The target is a bacterial DUF4440 domain-containing protein, possibly a single domain of it.

Target sequence: MKIPLLLLSGWALMLPASAALPPQYQNAKDLDVMVGYLKAHEAVMATFTSIDLQHFVIHFGADCQIVFGRAYKPKPAGWVGPADPLEFKRSTCRVDADLGTG

Starting minibinder sequence: SLEEIIVRIYDGDDVYILRLKKDENGKIHIYFRFPNGVVISMPYNKEGIKLSDFTEKMIRMIVDYFADHFDIKITKVEIQLVQ

Co-folded model of the target and the binder:
Amino acid sequence: MKIPLLLLSGWALMLPASAALPPQYQNAKDLDVMVGYLKAHEAVMATFTSIDLQHFVIHFGADCQIVFGRAYKPKPAGWVGPADPLEFKRSTCRVDADLGTG
Amino acid sequence: SLEEIIVRIYDGDDVYILRLKKDENGKIHIYFRFPNGVVISMPYNKEGIKLSDFTEKMIRMIVDYFADHFDIKITKVEIQLVQ
Repeated sequence: MKIPLLLLSGWALMLPASAALPPQYQNAKDLDVMVGYLKAHEAVMATFTSIDLQHFVIHFGADCQIVFGRAYKPKPAGWVGPADPLEFKRSTCRVDADLGTG
Repeated sequence: SLEEIIVRIYDGDDVYILRLKKDENGKIHIYFRFPNGVVISMPYNKEGIKLSDFTEKMIRMIVDYFADHFDIKITKVEIQLVQ
């Protein structure tokens, strides 16, 4: 039973006055995006050494990085909802064809 | 004062290392290391929290998060407080 991180209804009940996601929930969503990239790019998956959710970087191979950032989406002023999803921004090294099966 | 919390998480002979410590900006970070050496790092985004504020219950919640995400079958957990 993985109550605190996987039970969205529990989070909604515990934080009705907050529009921001709890730290663990946001980290989980961001991690899913970065792992999704690994699953789609086997060369990176085979050689990655770390995932950094502060700077949104996957380190792979010899001194190579996959860099992610927040997708820009226009929002009303004063938006307090969840952060924009992460999206791929660049690789500092060559990566082969990046659309695998999935 | 408390400098770091180290948690050893066992799945049989496999050992995962969870570390809670301050980063260079004074914010608490979580580092999770797999047996093969891969590291996942993430901030703990709660303002004003100190390492001394982490209870065993809070630490177990973090451990359970990683165990669920990575299908770790926990056989033992050891918590070490580093002063």

All structures and outcomes here are computed, with each verdict coming from a prediction of the complex and none from an experiment.

The first variant changes the binder's aspartate 68 to proline and phenylalanine 70 to isoleucine, both in its helix. Asp68 has no steady contact with the target, while Phe70 rests against the target's Leu31. The pair is predicted to bind worse, and the starting design remains the running best. The model cannot place this variant with confidence. Proline may disturb the helix, or isoleucine may cover Leu31 less well than an aromatic ring, but the two effects cannot be separated.

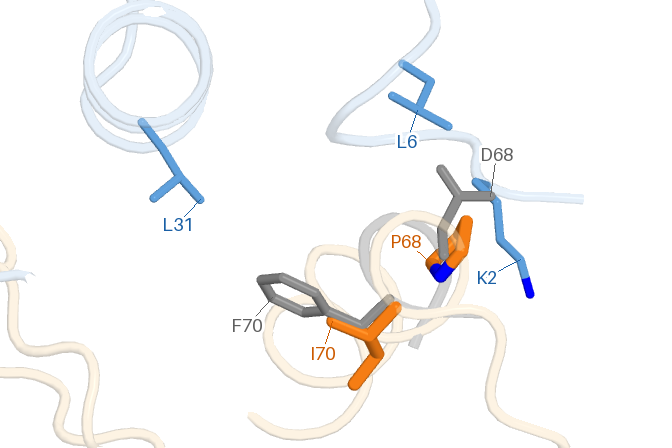
Phenylalanine 70 to isoleucine and aspartate 68 to proline, laid onto the earlier pose near target Lys2, Leu6 and Leu31, with old side chains gray, new ones orange and target residues blue. Here and below, any dashes link polar atoms that lie close in one sampled model; the description keeps to bonds found in a majority of the models.

Glutamine 83 to asparagine shortens the binder's C-terminal residue, which makes no lasting contact with the target. Predicted affinity is about the same, and the mutation is not kept. The pose shifts, but Asn83 also stays clear of the target, so there is probably little for this swap of amides to affect.

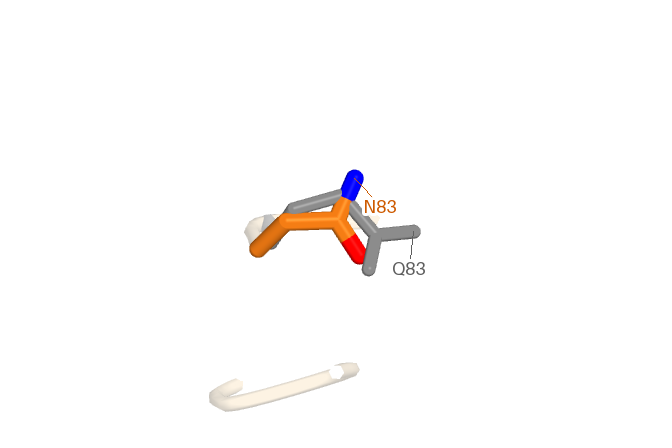
Glutamine 83 to asparagine, with the old binder laid onto the new pose and no target residue close enough to draw.

Lysine 27 to asparagine removes a positive charge from the binder's third strand, at another position with no steady target contact. By the model, the variant is about as likely to bind as the running best, which stays. Asn27 of the binder finds no partner on the target despite a shift in pose, suggesting that this charge matters little to the interface.

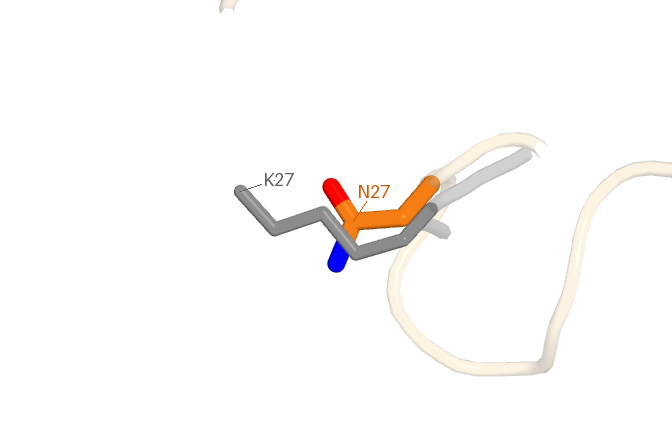
Lysine 27 to asparagine, with the old binder laid onto the new pose and no target residue within drawing range.

Serine 41 to lysine falls in the binder's fourth strand, where Ser41 forms backbone hydrogen bonds with the target's Ile51 and Leu53. Predicted affinity falls sharply, and the variant is dropped. No reliable pose emerges. Lysine has the same backbone groups to offer, so the side chain is the likely cause: a long, charged one may not fit where the two chains lie so close.

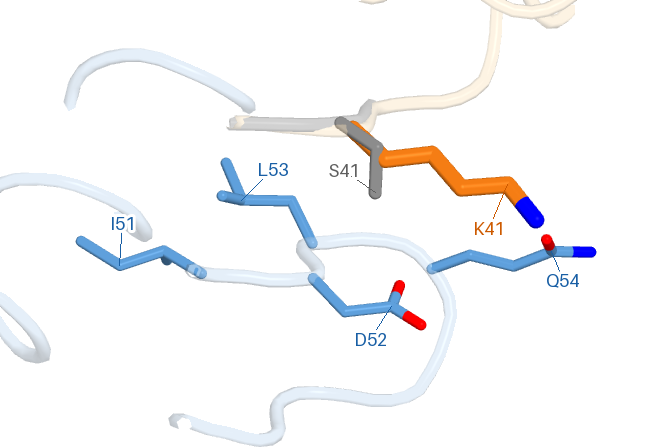
Serine 41 to lysine, laid onto the earlier pose beside target Ile51, Asp52, Leu53 and Gln54.

In the same binder strand, valine 39 to proline replaces a residue whose backbone hydrogen-bonds to the target's Thr49 and Ile51. This is predicted to destabilize the complex and is not carried forward. The binder's placement becomes uncertain. Proline has no amide hydrogen to donate and fits poorly in a regular strand, so it probably interrupts the pairing between the binder's strand and the target's.

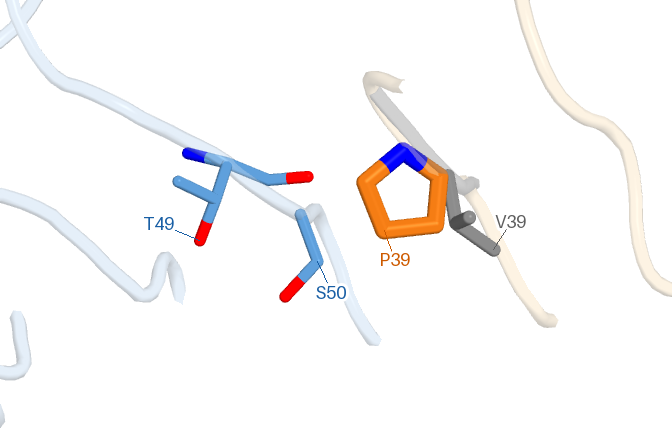
Valine 39 to proline, laid onto the earlier pose next to target Thr49 and Ser50.

The next variant combines tyrosine 44 to aspartate with phenylalanine 70 to arginine. The binder's Tyr44, in a loop, only grazes the target's Gln24, and Phe70 lies against the target's Leu31. The variant is far less likely to bind, by the model, and is discarded. It yields no trustworthy pose. A charged arginine would be a poor partner for the nonpolar Leu31, though the aspartate may share the blame.

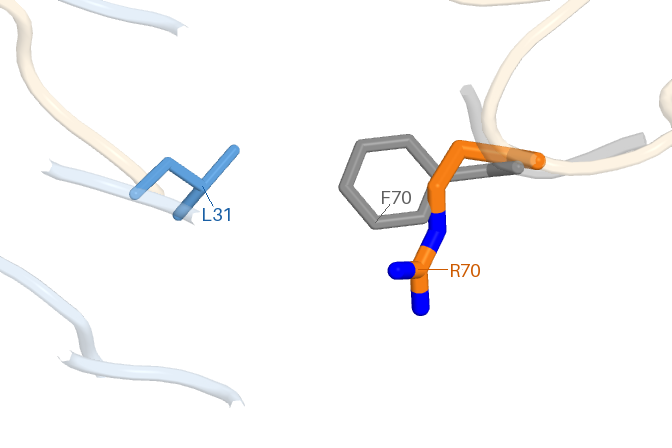
Phenylalanine 70 to arginine, laid onto the earlier pose near target Leu31.

Isoleucine 40 to valine trims a binder side chain that packs against the target's Leu31 and Ile51. The variant is predicted to bind worse, so the starting design is still the running best. The model no longer settles on a pose. Valine is also hydrophobic and suits strands well, which suggests that reach is what counts: one carbon less may leave a gap against the target.

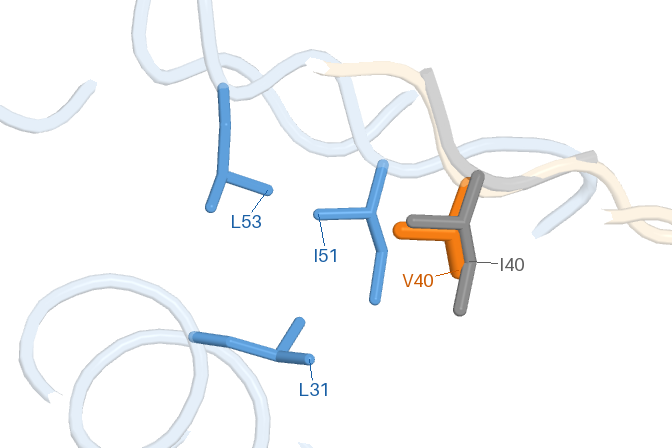
Isoleucine 40 to valine, with target Leu31, Ile51 and Leu53.

Histidine 29 to methionine alters a residue in the binder's third strand that both hydrogen-bonds to the target's Gln54 and packs against it. Predicted affinity rises, and this variant becomes the running best. Met29 keeps the packing and gives up the hydrogen bond, while in a shifted pose the binder's Asp23 bonds to Gln54 instead. A flexible, nonpolar side chain may fit better against the glutamine, whose amide can find a polar partner elsewhere.

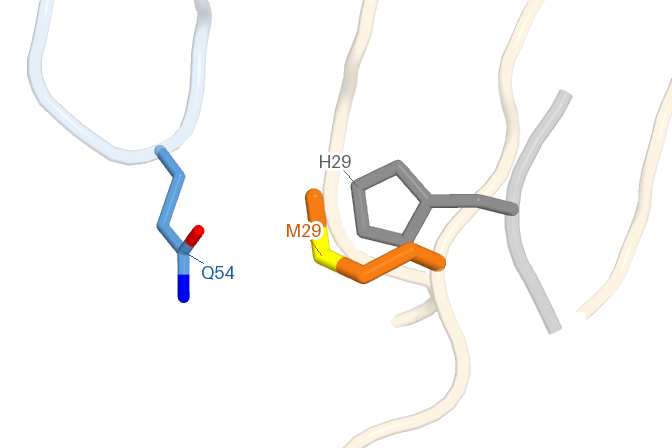
Histidine 29 to methionine, with target Gln54.

On this Met29 background, serine 41 to alanine removes the hydroxyl from the binder residue that pairs with the backbone of target Ile51 and Leu53. The mutation is predicted to destabilize the complex severely, and Ser41 stays. Ala41 retains the backbone hydrogen bonds, the pose shifts, and the binder's Pro43 gains contact with Leu53, so the contacts do not explain the loss. With both lysine and alanine faring badly, the site may need a side chain that is both small and polar.

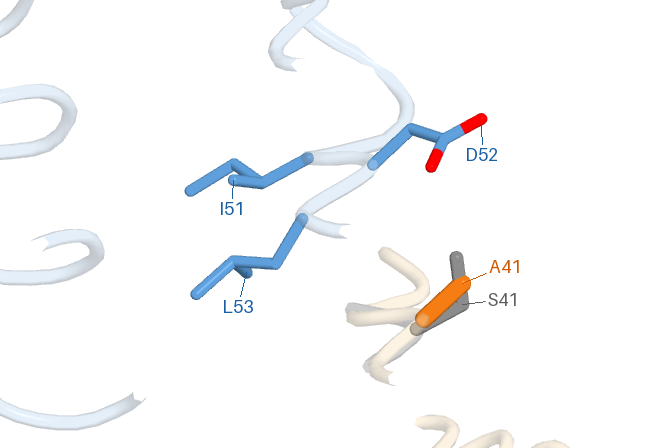
Serine 41 to alanine, with target Ile51, Asp52 and Leu53.

Isoleucine 40 to threonine and methionine 42 to alanine come together in the binder's fourth strand. Ile40 sits against the target's Leu31 and Ile51, and Met42 against its Asn27 and Leu53. The model predicts much worse binding, and neither mutation is kept. The variant cannot be docked with confidence. Both mutations remove nonpolar bulk from the same face of the strand, which probably leaves the target's hydrophobic residues poorly covered. That agrees with the valine result at 40, although the share of each mutation is unknown.

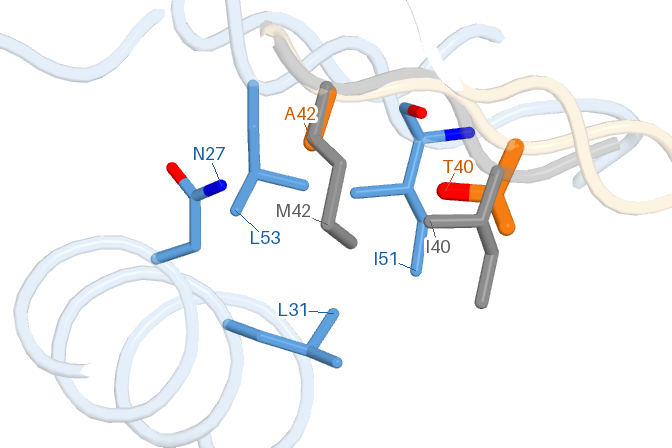
Isoleucine 40 to threonine and methionine 42 to alanine, laid onto the earlier pose with target Asn27, Leu31, Ile51 and Leu53.

Another variant changes aspartate 68 to tyrosine and aspartate 71 to leucine. In the running best, the binder's Asp68 touches the target's Lys2, while Asp71, in a loop, has no steady partner. Predicted affinity falls, leaving the running best as it is. Neither new side chain holds a contact with the target, though the pose shifts and the binder's Tyr65 gains a hydrogen bond to the backbone of target Ala28. Losing an acid near Lys2 may contribute, and the added hydrophobic surface seems to find nothing to bury against.

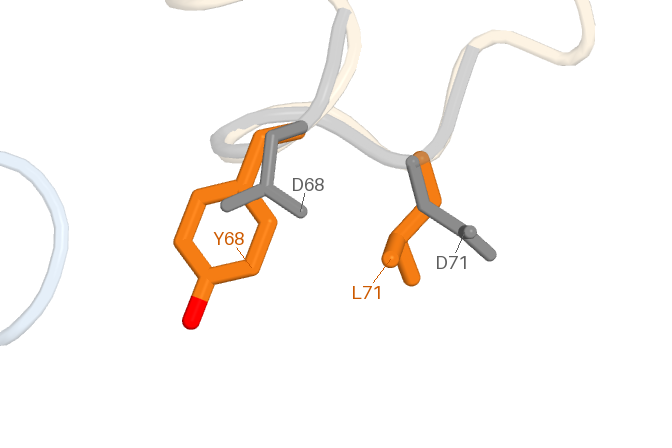
Aspartate 68 to tyrosine and aspartate 71 to leucine, with the old binder laid onto the new pose and no target residue near enough to draw.

Tyrosine 44 to leucine is paired with aspartate 71 to histidine, both in binder loops. Tyr44 brushes the target's Gln24, and Asp71 makes no regular contact. Predicted affinity holds roughly level, and the pair is not adopted. The pose shifts, yet Leu44 touches Gln24 just as lightly and Histidine 71 stays off the target. Both positions appear peripheral enough to tolerate these replacements.

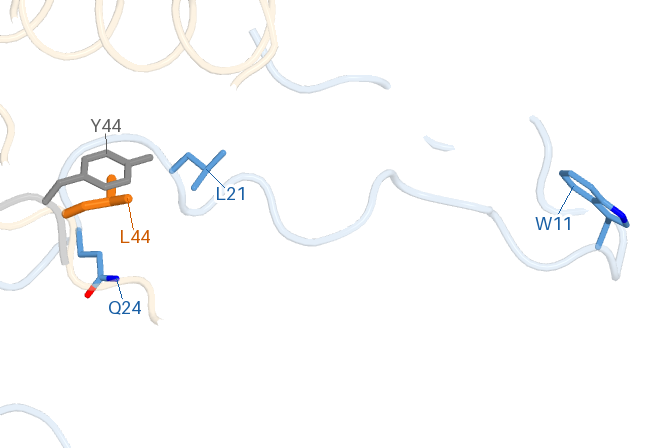
Tyrosine 44 to leucine, with target Trp11, Leu21 and Gln24.

Tyrosine 65 to methionine changes a residue of the binder's helix that leans on the target's Ala28. This is predicted to stabilize the complex, and the variant takes over as the running best. Met65 reaches the target's Asn27 as well as Ala28. As the pose adjusts, the binder's Tyr44 comes to rest on target Pro23, and the hydrogen bond from binder Asp23 to Gln54 disappears. A slender, flexible side chain may follow the surface of the target's helix more closely than a rigid ring does.

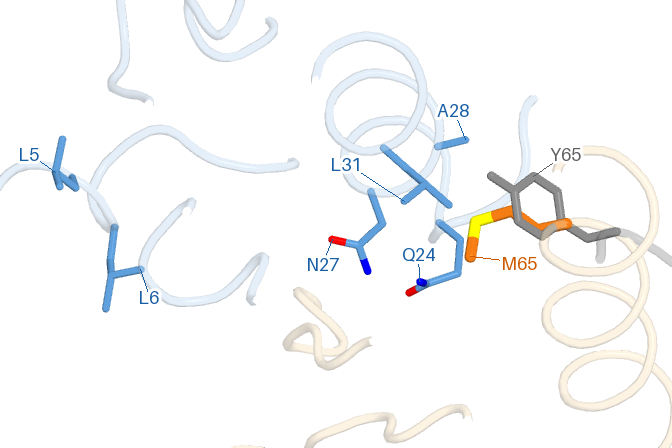
Tyrosine 65 to methionine, with target Leu5, Leu6, Gln24, Asn27, Ala28 and Leu31.

With Met29 and Met65 in place, phenylalanine 70 to glutamine replaces a binder ring that now packs against the target's Leu31 and Val35. The variant is predicted to bind far worse and is set aside. In a changed pose, Gln70 lies against the target's Leu6 and hydrogen-bonds to its backbone. The binder's Asp23, Asn45 and His69 pick up contacts, but its Ile40 loses target Leu31, its Met42 loses Asn27, and its Pro43 no longer packs on Gln54. This single mutation suggests that the ring anchors the binder on a nonpolar patch, consistent with the earlier pairs that put isoleucine or arginine here.

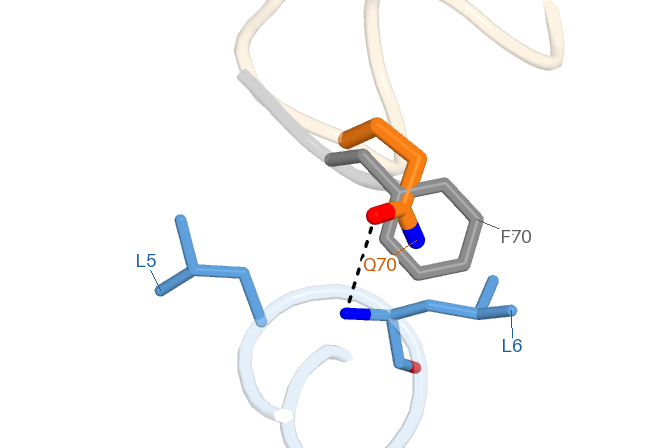
Phenylalanine 70 to glutamine, with the old binder laid onto the new pose near target Leu5 and Leu6.

Methionine 65 to tyrosine restores the original residue, this time alongside histidine 69 to phenylalanine. The binder's Met65 contacts target Asn27 and Ala28, while His69 packs against Ala28, Leu31 and Asp32 and hydrogen-bonds to Asp32. By the model, binding is about equally likely, so the running best is unchanged. Tyr65 touches only Ala28. Phe69 lies against Leu31, Asp32 and Val35, with no hydrogen bond. Since tyrosine was the less favorable residue at 65 before, the new nonpolar contact with Val35 may be offsetting its return.

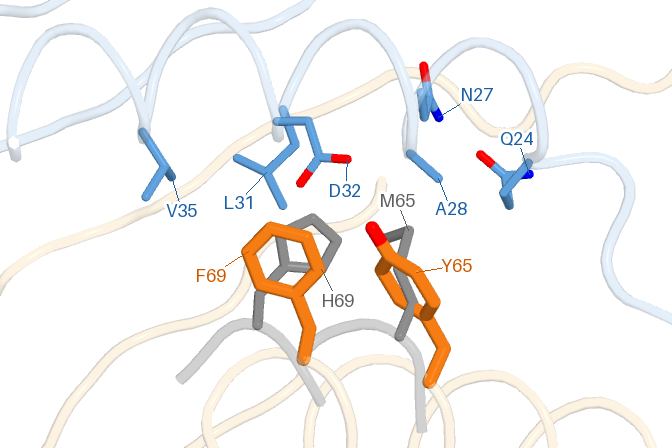
Histidine 69 to phenylalanine and methionine 65 to tyrosine, with target Gln24, Asn27, Ala28, Leu31, Asp32 and Val35.

Phenylalanine 66 to proline and histidine 69 to asparagine both lie in the binder's helix. Phe66 makes only glancing contact with the target's Leu31, and His69 meets Ala28, Leu31 and Asp32, hydrogen-bonding to the aspartate. The pair is predicted to bind better and becomes the running best. Pro66 still just grazes Leu31. Asn69 keeps the hydrogen bond to Asp32 and packs against Leu31 and Val35, and the binder's Phe70 gains contact with the target's Phe48. The smaller residues, or a bend introduced by proline, may let the end of the helix settle differently, but neither mutation can be credited alone.

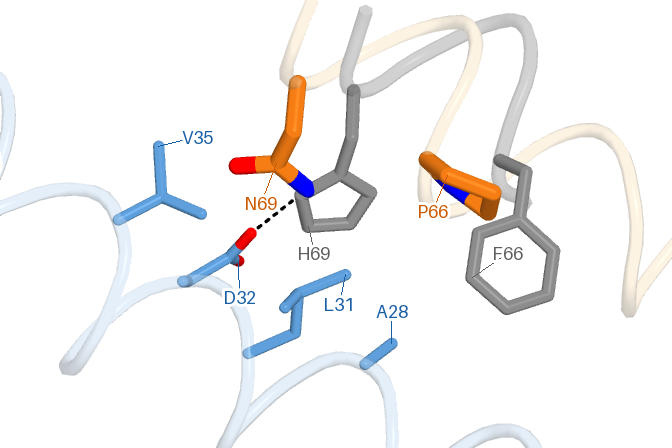
Histidine 69 to asparagine and phenylalanine 66 to proline, with target Ala28, Leu31, Asp32 and Val35.

This variant is the best overall, carrying histidine 29 to methionine, tyrosine 65 to methionine, phenylalanine 66 to proline and histidine 69 to asparagine. It is predicted to bind far better than the starting design, and the model is confident in its interface.

Final sequence: SLEEIIVRIYDGDDVYILRLKKDENGKIMIYFRFPNGVVISMPYNKEGIKLSDFTEKMIRMIVDMPADNFDIKITKVEIQLVQ

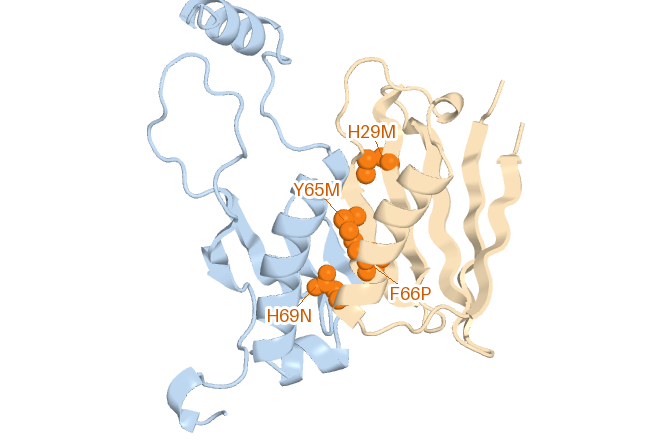
The whole final complex, with the target pale blue, the binder pale orange and the side chains that differ from the start shown as orange spheres.

Against this target, the predictions favor a binder strand that pairs with the backbone from target Thr49 to Leu53. The binder's Val39 and Ser41 make those hydrogen bonds, and position 41 favors serine over both a longer and a smaller side chain. Around them, the binder needs nonpolar side chains with enough reach: Val38 against the target's Phe48 and Thr49, Ile40 against Ile51, and Met42 against Asn27 and Leu53. The binder's Pro43 hydrogen-bonds through its backbone to target Asn27 and shares Gln54 with Met29, which is preferred to histidine.

The predictions also favor a binder helix lying along the target's helix from Gln24 to Val35. Binder Met61 covers Gln24 and Tyr25, and a flexible Met65 covers Asn27, Ala28 and Leu31. Asn69, introduced together with Pro66, gives the target's Asp32 a hydrogen-bond partner, and the aromatic Phe70 meets Val35 and Phe48. The things to avoid, by the model, are proline at binder position 39, lysine or alanine at 41, less nonpolar bulk at 40 or at 40 and 42 together, a polar residue at 70, and hydrophobic replacements for the Asp68 and Asp71 pair. The substitutions tried at binder positions 27 and 83, away from the target, make little predicted difference.